# Design review: a nanobody against an Acidobacteriota ABM domain-containing protein

Target, an ABM domain-containing protein from unclassified Acidobacteriota (possibly a single domain of it): MFGRLVTIKLKVNSAGELARINQETIVPLLHEQKGFRDESLYIAPWGSEAIAKSSWDTKEDAEAYDRMCYPKILMALATVIDGKPIVETFEFVGSGFQEAIAKAA

Starting nanobody: QVQLQESGGGLVQAGGSLRLSCAASGNTFLVLIMGWYRQAPGKEREFVASILRGGSTNYADSVKGRFTISRDNAKNTVYLQMNSLKPEDTAVYYCAVIILDLSDFLTPYAYWGQGTQVTVSS

Backbone model:
């Protein structure tokens, strides 16, 4: 099992629109992806950052998503994000998650 | 459990400077986002500044150019350098963090500090 964590800096007052785009556009696209398990969105209580967490069957499935679908996700988010999101990946190893090879930062 | 310890508040004359610190302690987590908020008497808590794990920062317009946020990831500590202080900056300043619990399927949690008083006299 492979984890993908995306940390997002939001434009002013964009938390509600982010949540709408996530539910209406992002989640449906994720359900079409091979090896997708689940996704959750956590919006910081102060509203200026968000964290999107997703889990995948394999590292290869998450990497295919990163190449083929994630650019569409970024385009859908363009009106609500400030700068490039930070992507971090984690691999489940025994009793917990361990840091995977970093992709973009 | 995560514990936050703020320090560095106090009384200072207008035009002066203060440096706030906040250390997050505990195990089995990564500190993703650290920030500072403030609340003056009779007002709502307002955002001051935040910093992501990678160093990207965000500031309220009212403090931009005067305040600088930084972090030391090895110590899980965030700093707020406050320069050119004004009486309007008088407030209780709260450290806030979002951590990632590595033992709980990467679940994010938010924690607030207890606050440190900053008083700027004219």
């Amino acid at each position: 099992m492979f984890g993908r964590l995306v940390t997002i800096k939001l434009k002013v007052n964009s938390a509600g629109e982010l949540a709408r785009i996530n539910q209406e556009t992002i989640v449906p696209l994720l359900h079409e992806q091979k090896g997708f398990r689940d996704e959750s969105l956590y919006i910081a209580p102060w509203g200026s950052e968000a964290i999107a967490k997703s889990s995948w069957d394999t590292k290869e499935d998450a990497e295919a998503y990163d190449r083929m679908c994630y650019p569409k996700i970024l385009m859908a988010l363009a009106t609500v994000i400030d700068g490039k999101p930070i992507v971090e990946t984690f691999e489940f190893v025994g009793s917990g998650f361990q840091e995977a090879i970093a992709k973009a930062a | 459990q995560v514990q936050l310890q703020e320090s560095g508040g106090g009384l200072v004359q207008a035009g002066g400077s203060l440096r706030l610190s906040c250390a997050a302690s505990g195990n089995t987590f990564l500190v993703l986002i650290m920030g500072w908020y403030r609340q003056a008497p009779g007002k709502e808590r307002e955002f001051v500044a935040s910093i992501l794990r990678g160093g990207s920062t965000n500031y309220a317009d009212s403090v931009k150019g005067r305040f600088t946020i930084s972090r030391d990831n090895a110590k899980n500590t965030v700093y707020l350098q406050m320069n050119s202080l004004k009486p309007e900056d008088t407030a209780v300043y709260y450290c806030a963090v979002i951590i990632l619990d590595l033992s709980d399927f990467l679940t994010p949690y938010a924690y607030w500090g207890q606050g440190t008083q900053v008083t700027v006299s004219s």

The site lay mostly on the target's strands, where hydrophobic Leu5, Ile51 and Phe90 mixed with charged Glu49, Lys53 and Glu88, and extended to a loop bearing Trp46. The nanobody engaged it through all three CDRs and part of its framework. Numbering is sequential along each chain.

All structures and binding outcomes here were computed, not measured.

## 1. Val97 to Asn and Ile98 to Phe

With Val97 to Asn and Ile98 to Phe in CDR3, binding was expected to fall far below that of the starting design. Val97 had only grazed target Trp46, while Ile98 had rested against target Ala44, Trp46 and Ile51. The candidate gave no reliable pose, so neither mutation could be singled out.

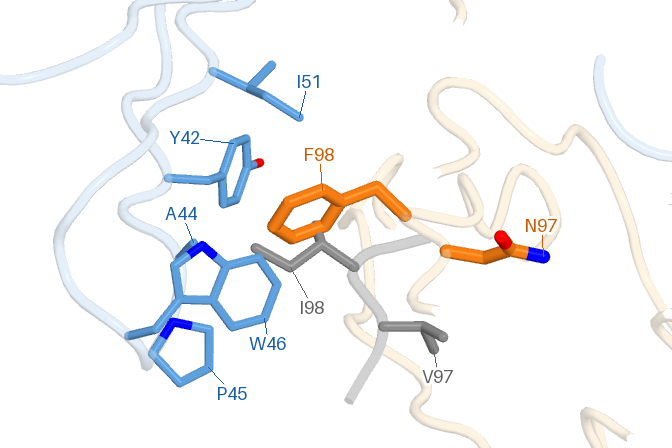
Ile98 to Phe and Val97 to Asn, with old side chains gray, new ones orange, and target residues including Trp46 and Ile51 blue. Here and below, any dashes link polar atoms that lie close in one sampled model; the text goes by what most predictions agree on, which may be fewer bonds.

## 2. Leu52 to Phe

Leu52 to Phe, in CDR2, lowered predicted affinity relative to the starting design. The leucine had lain against target Thr7 and Ile86. A rigid ring may have been too bulky there, but the modelled complex was too uncertain to show it.

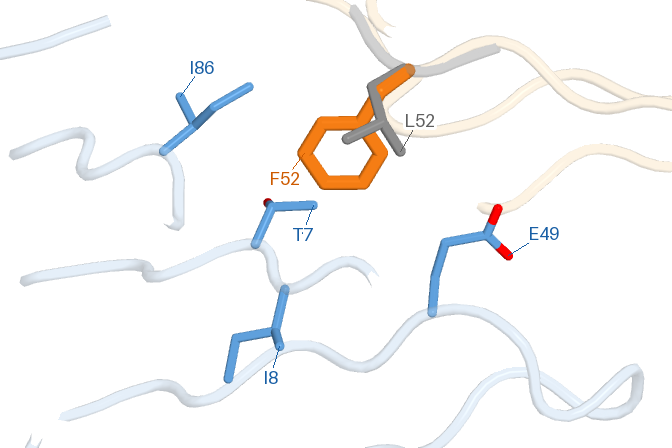
Leu52 to Phe, laid onto the earlier design's pose, near target Thr7, Glu49 and Ile86.

## 3. Ile98 to Leu and Leu106 to Arg

With Ile98 to Leu and Leu106 to Arg in CDR3, the starting design was roughly matched as a predicted binder. Leu98 kept target Ile51 but traded Ala44 and Trp46 for Tyr42. Arg106 gave up the leucine's packing on target Phe90 and Phe97 and only brushed Lys53. Binder Leu102 picked up both phenylalanines and binder Phe105 reached target Gly3, perhaps offsetting the losses. Neither mutation was kept.

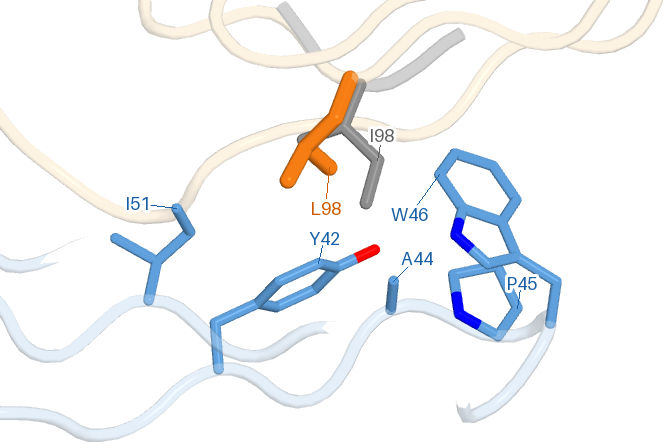
Ile98 to Leu beside target Tyr42, Trp46 and Ile51.

## 4. Leu100 to Trp and Phe105 to Leu

For Leu100 to Trp with Phe105 to Leu, both in CDR3, predicted binding moved downward. Leu100 had covered target Leu5 and Phe90, while Phe105 had touched target Met1 and made a backbone hydrogen bond to Lys53. No dependable pose emerged to explain the decline.

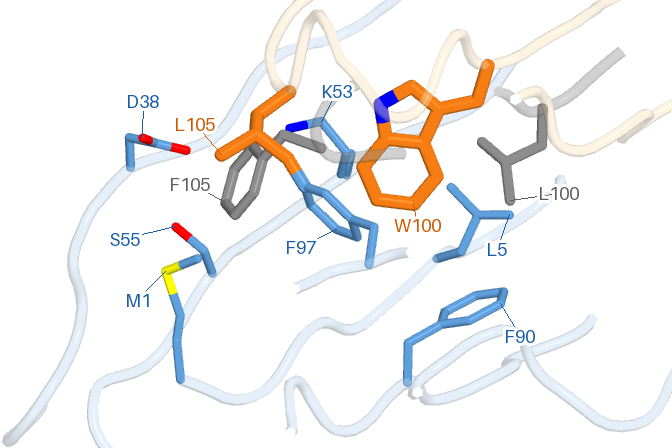
Phe105 to Leu and Leu100 to Trp among target Met1, Leu5, Lys53 and Phe90.

## 5. Leu32 to Tyr

The candidate carrying Leu32 to Tyr in CDR1 was predicted to perform like the starting design. Tyrosine preserved the leucine's contacts with target Leu5 and Ile51, and added packing and hydrogen bonds with Thr7 and Glu88. The cost of burying polar groups may have cancelled that gain, and leucine stayed.

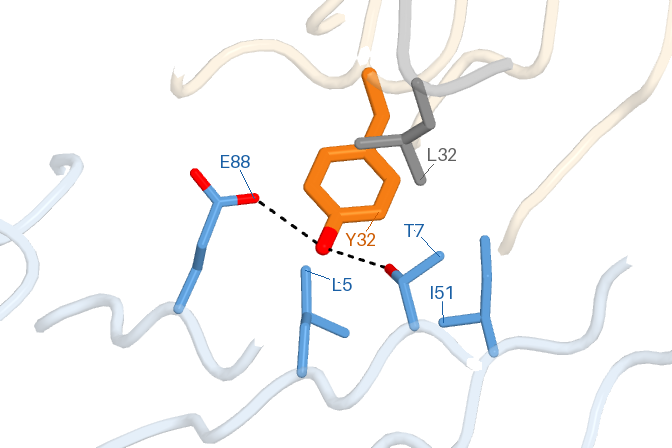
Leu32 to Tyr with target Leu5, Thr7, Ile51 and Glu88.

## 6. Leu106 to Ser

Once Leu106 to Ser was made in CDR3, binding was expected to increase, and this became the best design so far. Serine abandoned target Phe90 and Phe97 and scarcely reached Lys53. However, binder Leu102, Phe105 and Ile33 gained contacts with target Phe90, Gly3 and Ile51, respectively. A small polar residue may have let the loop settle better. Candidate 3 had shifted similarly without benefit, but carried arginine here and a second mutation.

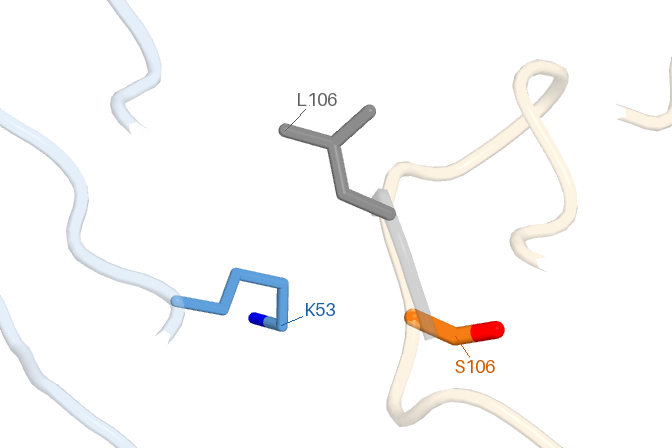
Leu106 to Ser near target Lys53, with the old binder laid onto the new pose.

## 7. Phe105 to Leu

Phe105 to Leu, now on its own, lowered modelled affinity relative to the best design so far. The ring had spanned target Gly3, Lys53, Phe90 and Phe92. Leucine retained the backbone hydrogen bond to target Lys53 but packed only against Phe90 and Phe97, probably filling the patch less fully.

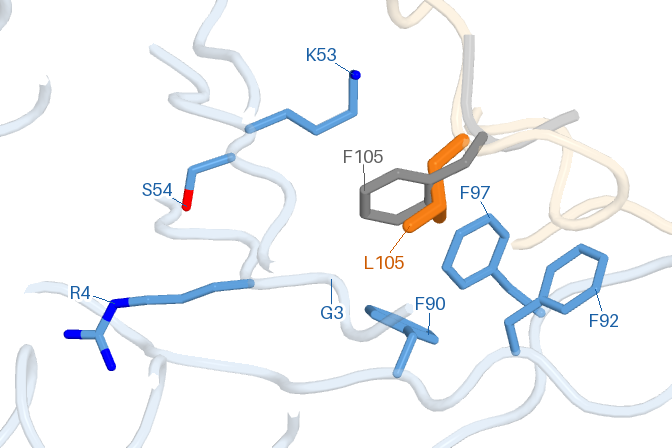
Phe105 to Leu among target Gly3, Lys53, Phe90, Phe92 and Phe97.

## 8. Leu100 to Arg

Leu100 to Arg left the best design so far as much the better predicted binder. Leucine had leaned on target Leu5, and the candidate could not be placed with confidence. A charge beside that hydrophobic surface was plausibly costly.

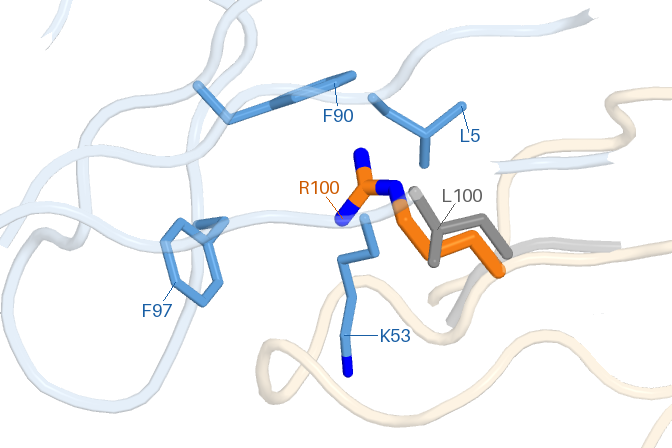
Leu100 to Arg near target Leu5, Lys53 and Phe90.

## 9. Ile33 to Leu

Ile33 to Leu, in CDR1, sent predicted binding downward. Isoleucine had touched target Thr7, Glu49 and Ile51, whereas leucine held only Glu49. Elsewhere, contacts formed with target Phe97 and Lys53, while others with Ile86, Trp46 and Pro45 disappeared. Branching close to the backbone seemed to fit this surface better.

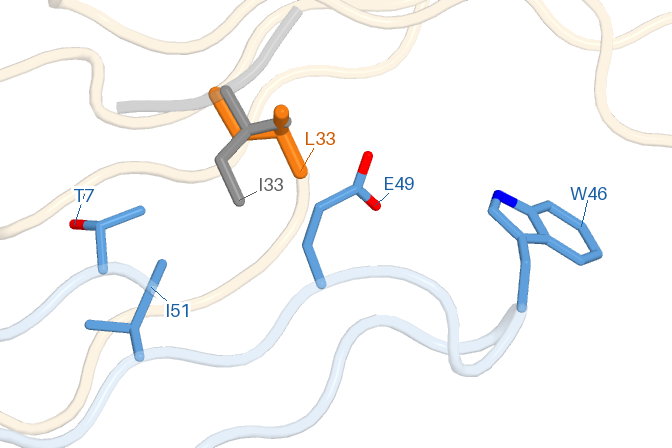
Ile33 to Leu beside target Thr7, Trp46, Glu49 and Ile51.

## 10. Ser103 to Arg

With Ser103 to Arg in CDR3, the nanobody was predicted to bind like the best design so far. Serine had made no steady contact, and arginine merely skimmed target Ser95 and Gly96. The mutation was not kept.

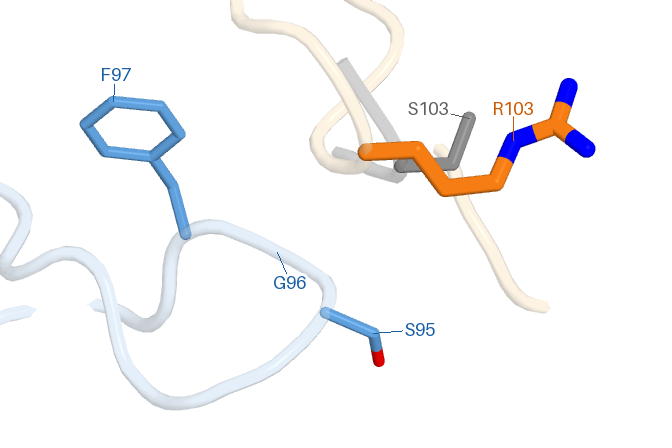
Ser103 to Arg near target Ser95, Gly96 and Phe97.

## 11. Phe105 to Gln

After Phe105 to Gln, binding was expected to decrease. The backbone hydrogen bond to target Lys53 survived, but the ring's broad packing gave way to contact with Phe97 alone. Binder Leu100 also replaced Leu30 against target Phe90. Since both an aliphatic and a polar replacement fell short, the aromatic ring itself probably mattered.

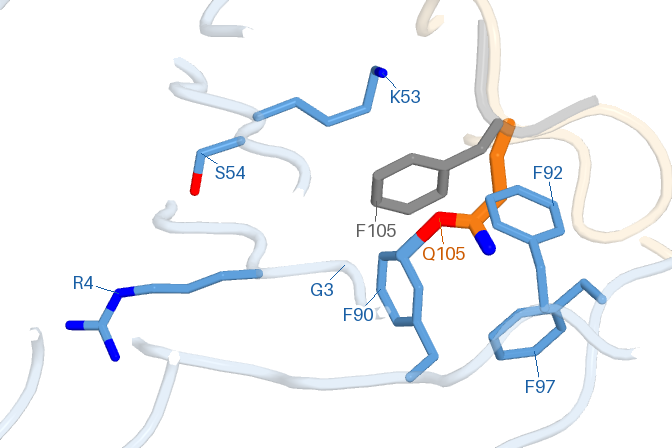
Phe105 to Gln among target Gly3, Lys53, Phe90, Phe92 and Phe97.

## 12. Leu32 to Ile

Leu32 to Ile raised predicted affinity and was carried forward alongside Ser106. Isoleucine kept target Leu5 and Ile51 and added Thr7. Binder Ile33 gained packing on target Trp46, binder Tyr37 hydrogen-bonded to that residue's backbone, and binder Asn58 bonded to target Glu49. Tyrosine had also reached target Thr7 without benefit, so the compact branched shape and these neighbouring adjustments were the likelier cause.

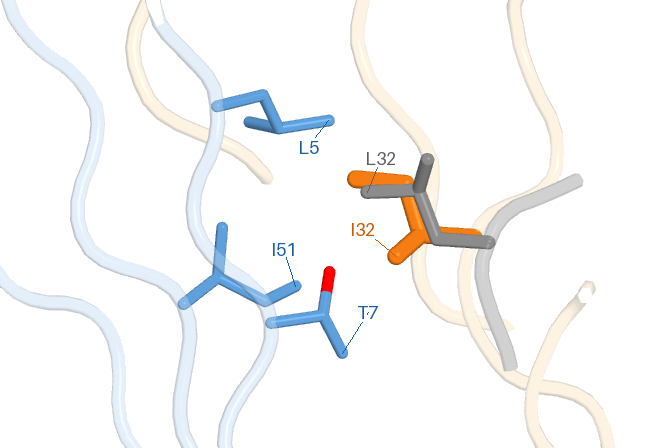
Leu32 to Ile with target Leu5, Thr7 and Ile51.

## 13. Gly54 to Tyr

With Gly54 to Tyr in CDR2, the best design so far was matched in computed binding. Glycine had hardly met target Ile86, while tyrosine lay against Ile86 and Glu88 and hydrogen-bonded to the latter. These added contacts did not explain the level result, and glycine stayed.

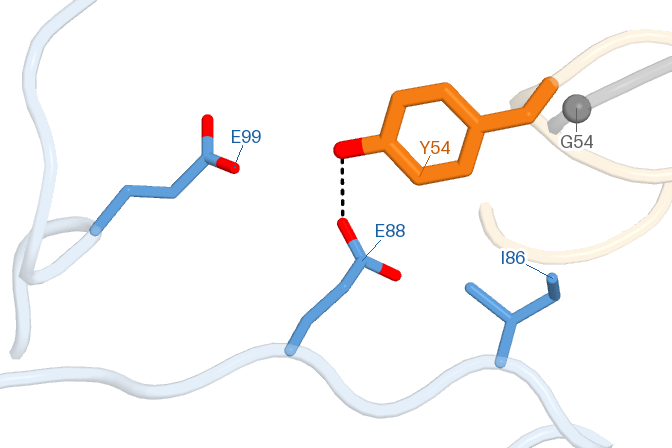
Gly54 to Tyr near target Ile86, Glu88 and Glu99.

## 14. Leu102 to Tyr

For Leu102 to Tyr in CDR3, the direction of predicted binding was steeply downward. Leucine had packed against target Phe90 and shared a backbone-to-backbone hydrogen bond with Phe97. Tyrosine lost both, only grazing target Gly96 and Phe97, and binder Asn58 lost its bond to target Glu49. The larger side chain may have pushed this part of the loop away.

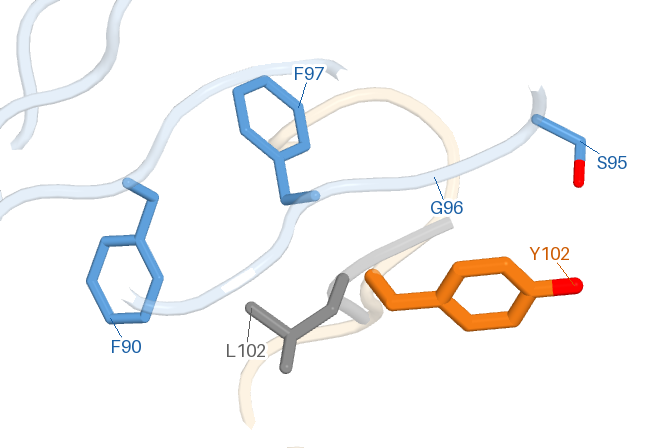
Leu102 to Tyr beside target Phe90, Gly96 and Phe97.

## 15. Ser103 to Arg

Assessed again, now alongside Ile32, Ser103 to Arg was predicted to perform like the best design so far. Serine lightly touched target Ser95 and Gly96, and arginine added only a glancing contact with Phe92. The position appeared peripheral, and serine remained.

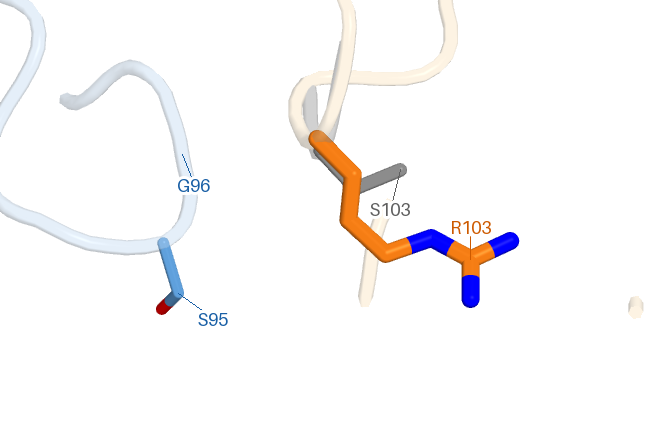
Ser103 to Arg near target Ser95 and Gly96.

## 16. Leu52 to Met and Thr107 to Asp

With Leu52 to Met in CDR2 and Thr107 to Asp in CDR3, binding was expected to increase, and both were kept. Methionine preserved the leucine's contacts with target Thr7 and Glu49 and extended to Lys9. Threonine had barely reached target Ser40 and Lys53, whereas aspartate formed a hydrogen bond with the first and a salt bridge with the second. Some contacts lapsed, including binder Leu100 with target Leu5. Flexible packing, charge pairing or both could have produced the gain, as neither mutation was tested alone.

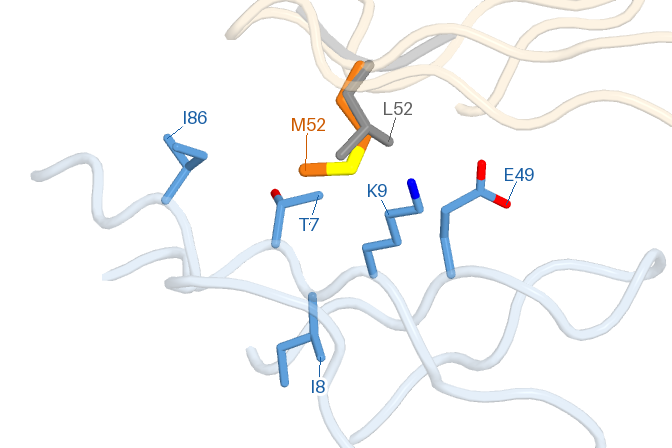
Leu52 to Met among target Thr7, Lys9, Glu49 and Ile86.

## The final design and what the target favored

The best design overall combined Leu32 to Ile, Leu52 to Met, Leu106 to Ser and Thr107 to Asp. It had a confidently modelled interface and was predicted to bind far better than the start.

Final nanobody: QVQLQESGGGLVQAGGSLRLSCAASGNTFLVIIMGWYRQAPGKEREFVASIMRGGSTNYADSVKGRFTISRDNAKNTVYLQMNSLKPEDTAVYYCAVIILDLSDFSDPYAYWGQGTQVTVSS

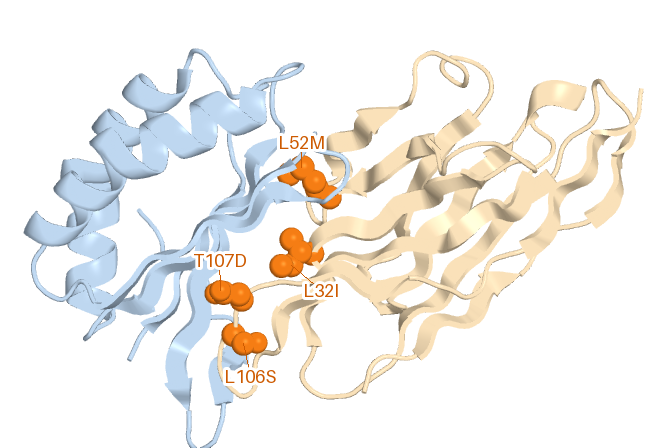
The final complex, with the target pale blue, the binder pale orange and the side chains that differ from the start as orange spheres.

The predictions favored isoleucine at binder positions 32 and 33, over target Leu5, Thr7 and Ile51. Around target Phe90 and Phe97, they favored binder Leu102 and aromatic Phe105, with a small polar residue at 106. Flexible Met52 and acidic Asp107, the latter facing target Lys53, were favored as a pair. Binder Tyr37, Phe47 and Ile98 surrounded target Trp46, while binder Ser50 and Asn58 supplied hydrogen bonds to target Glu49, and binder Arg53 paired with target Glu88.

On the binder, the predictions argued against phenylalanine at 52, tyrosine at 102, arginine at 100, leucine at 33, losing the ring at 105, and combining Asn97 with Phe98. Extra hydrogen bonds from tyrosine at 32 or 54 brought no predicted benefit, nor did a positive charge at 103.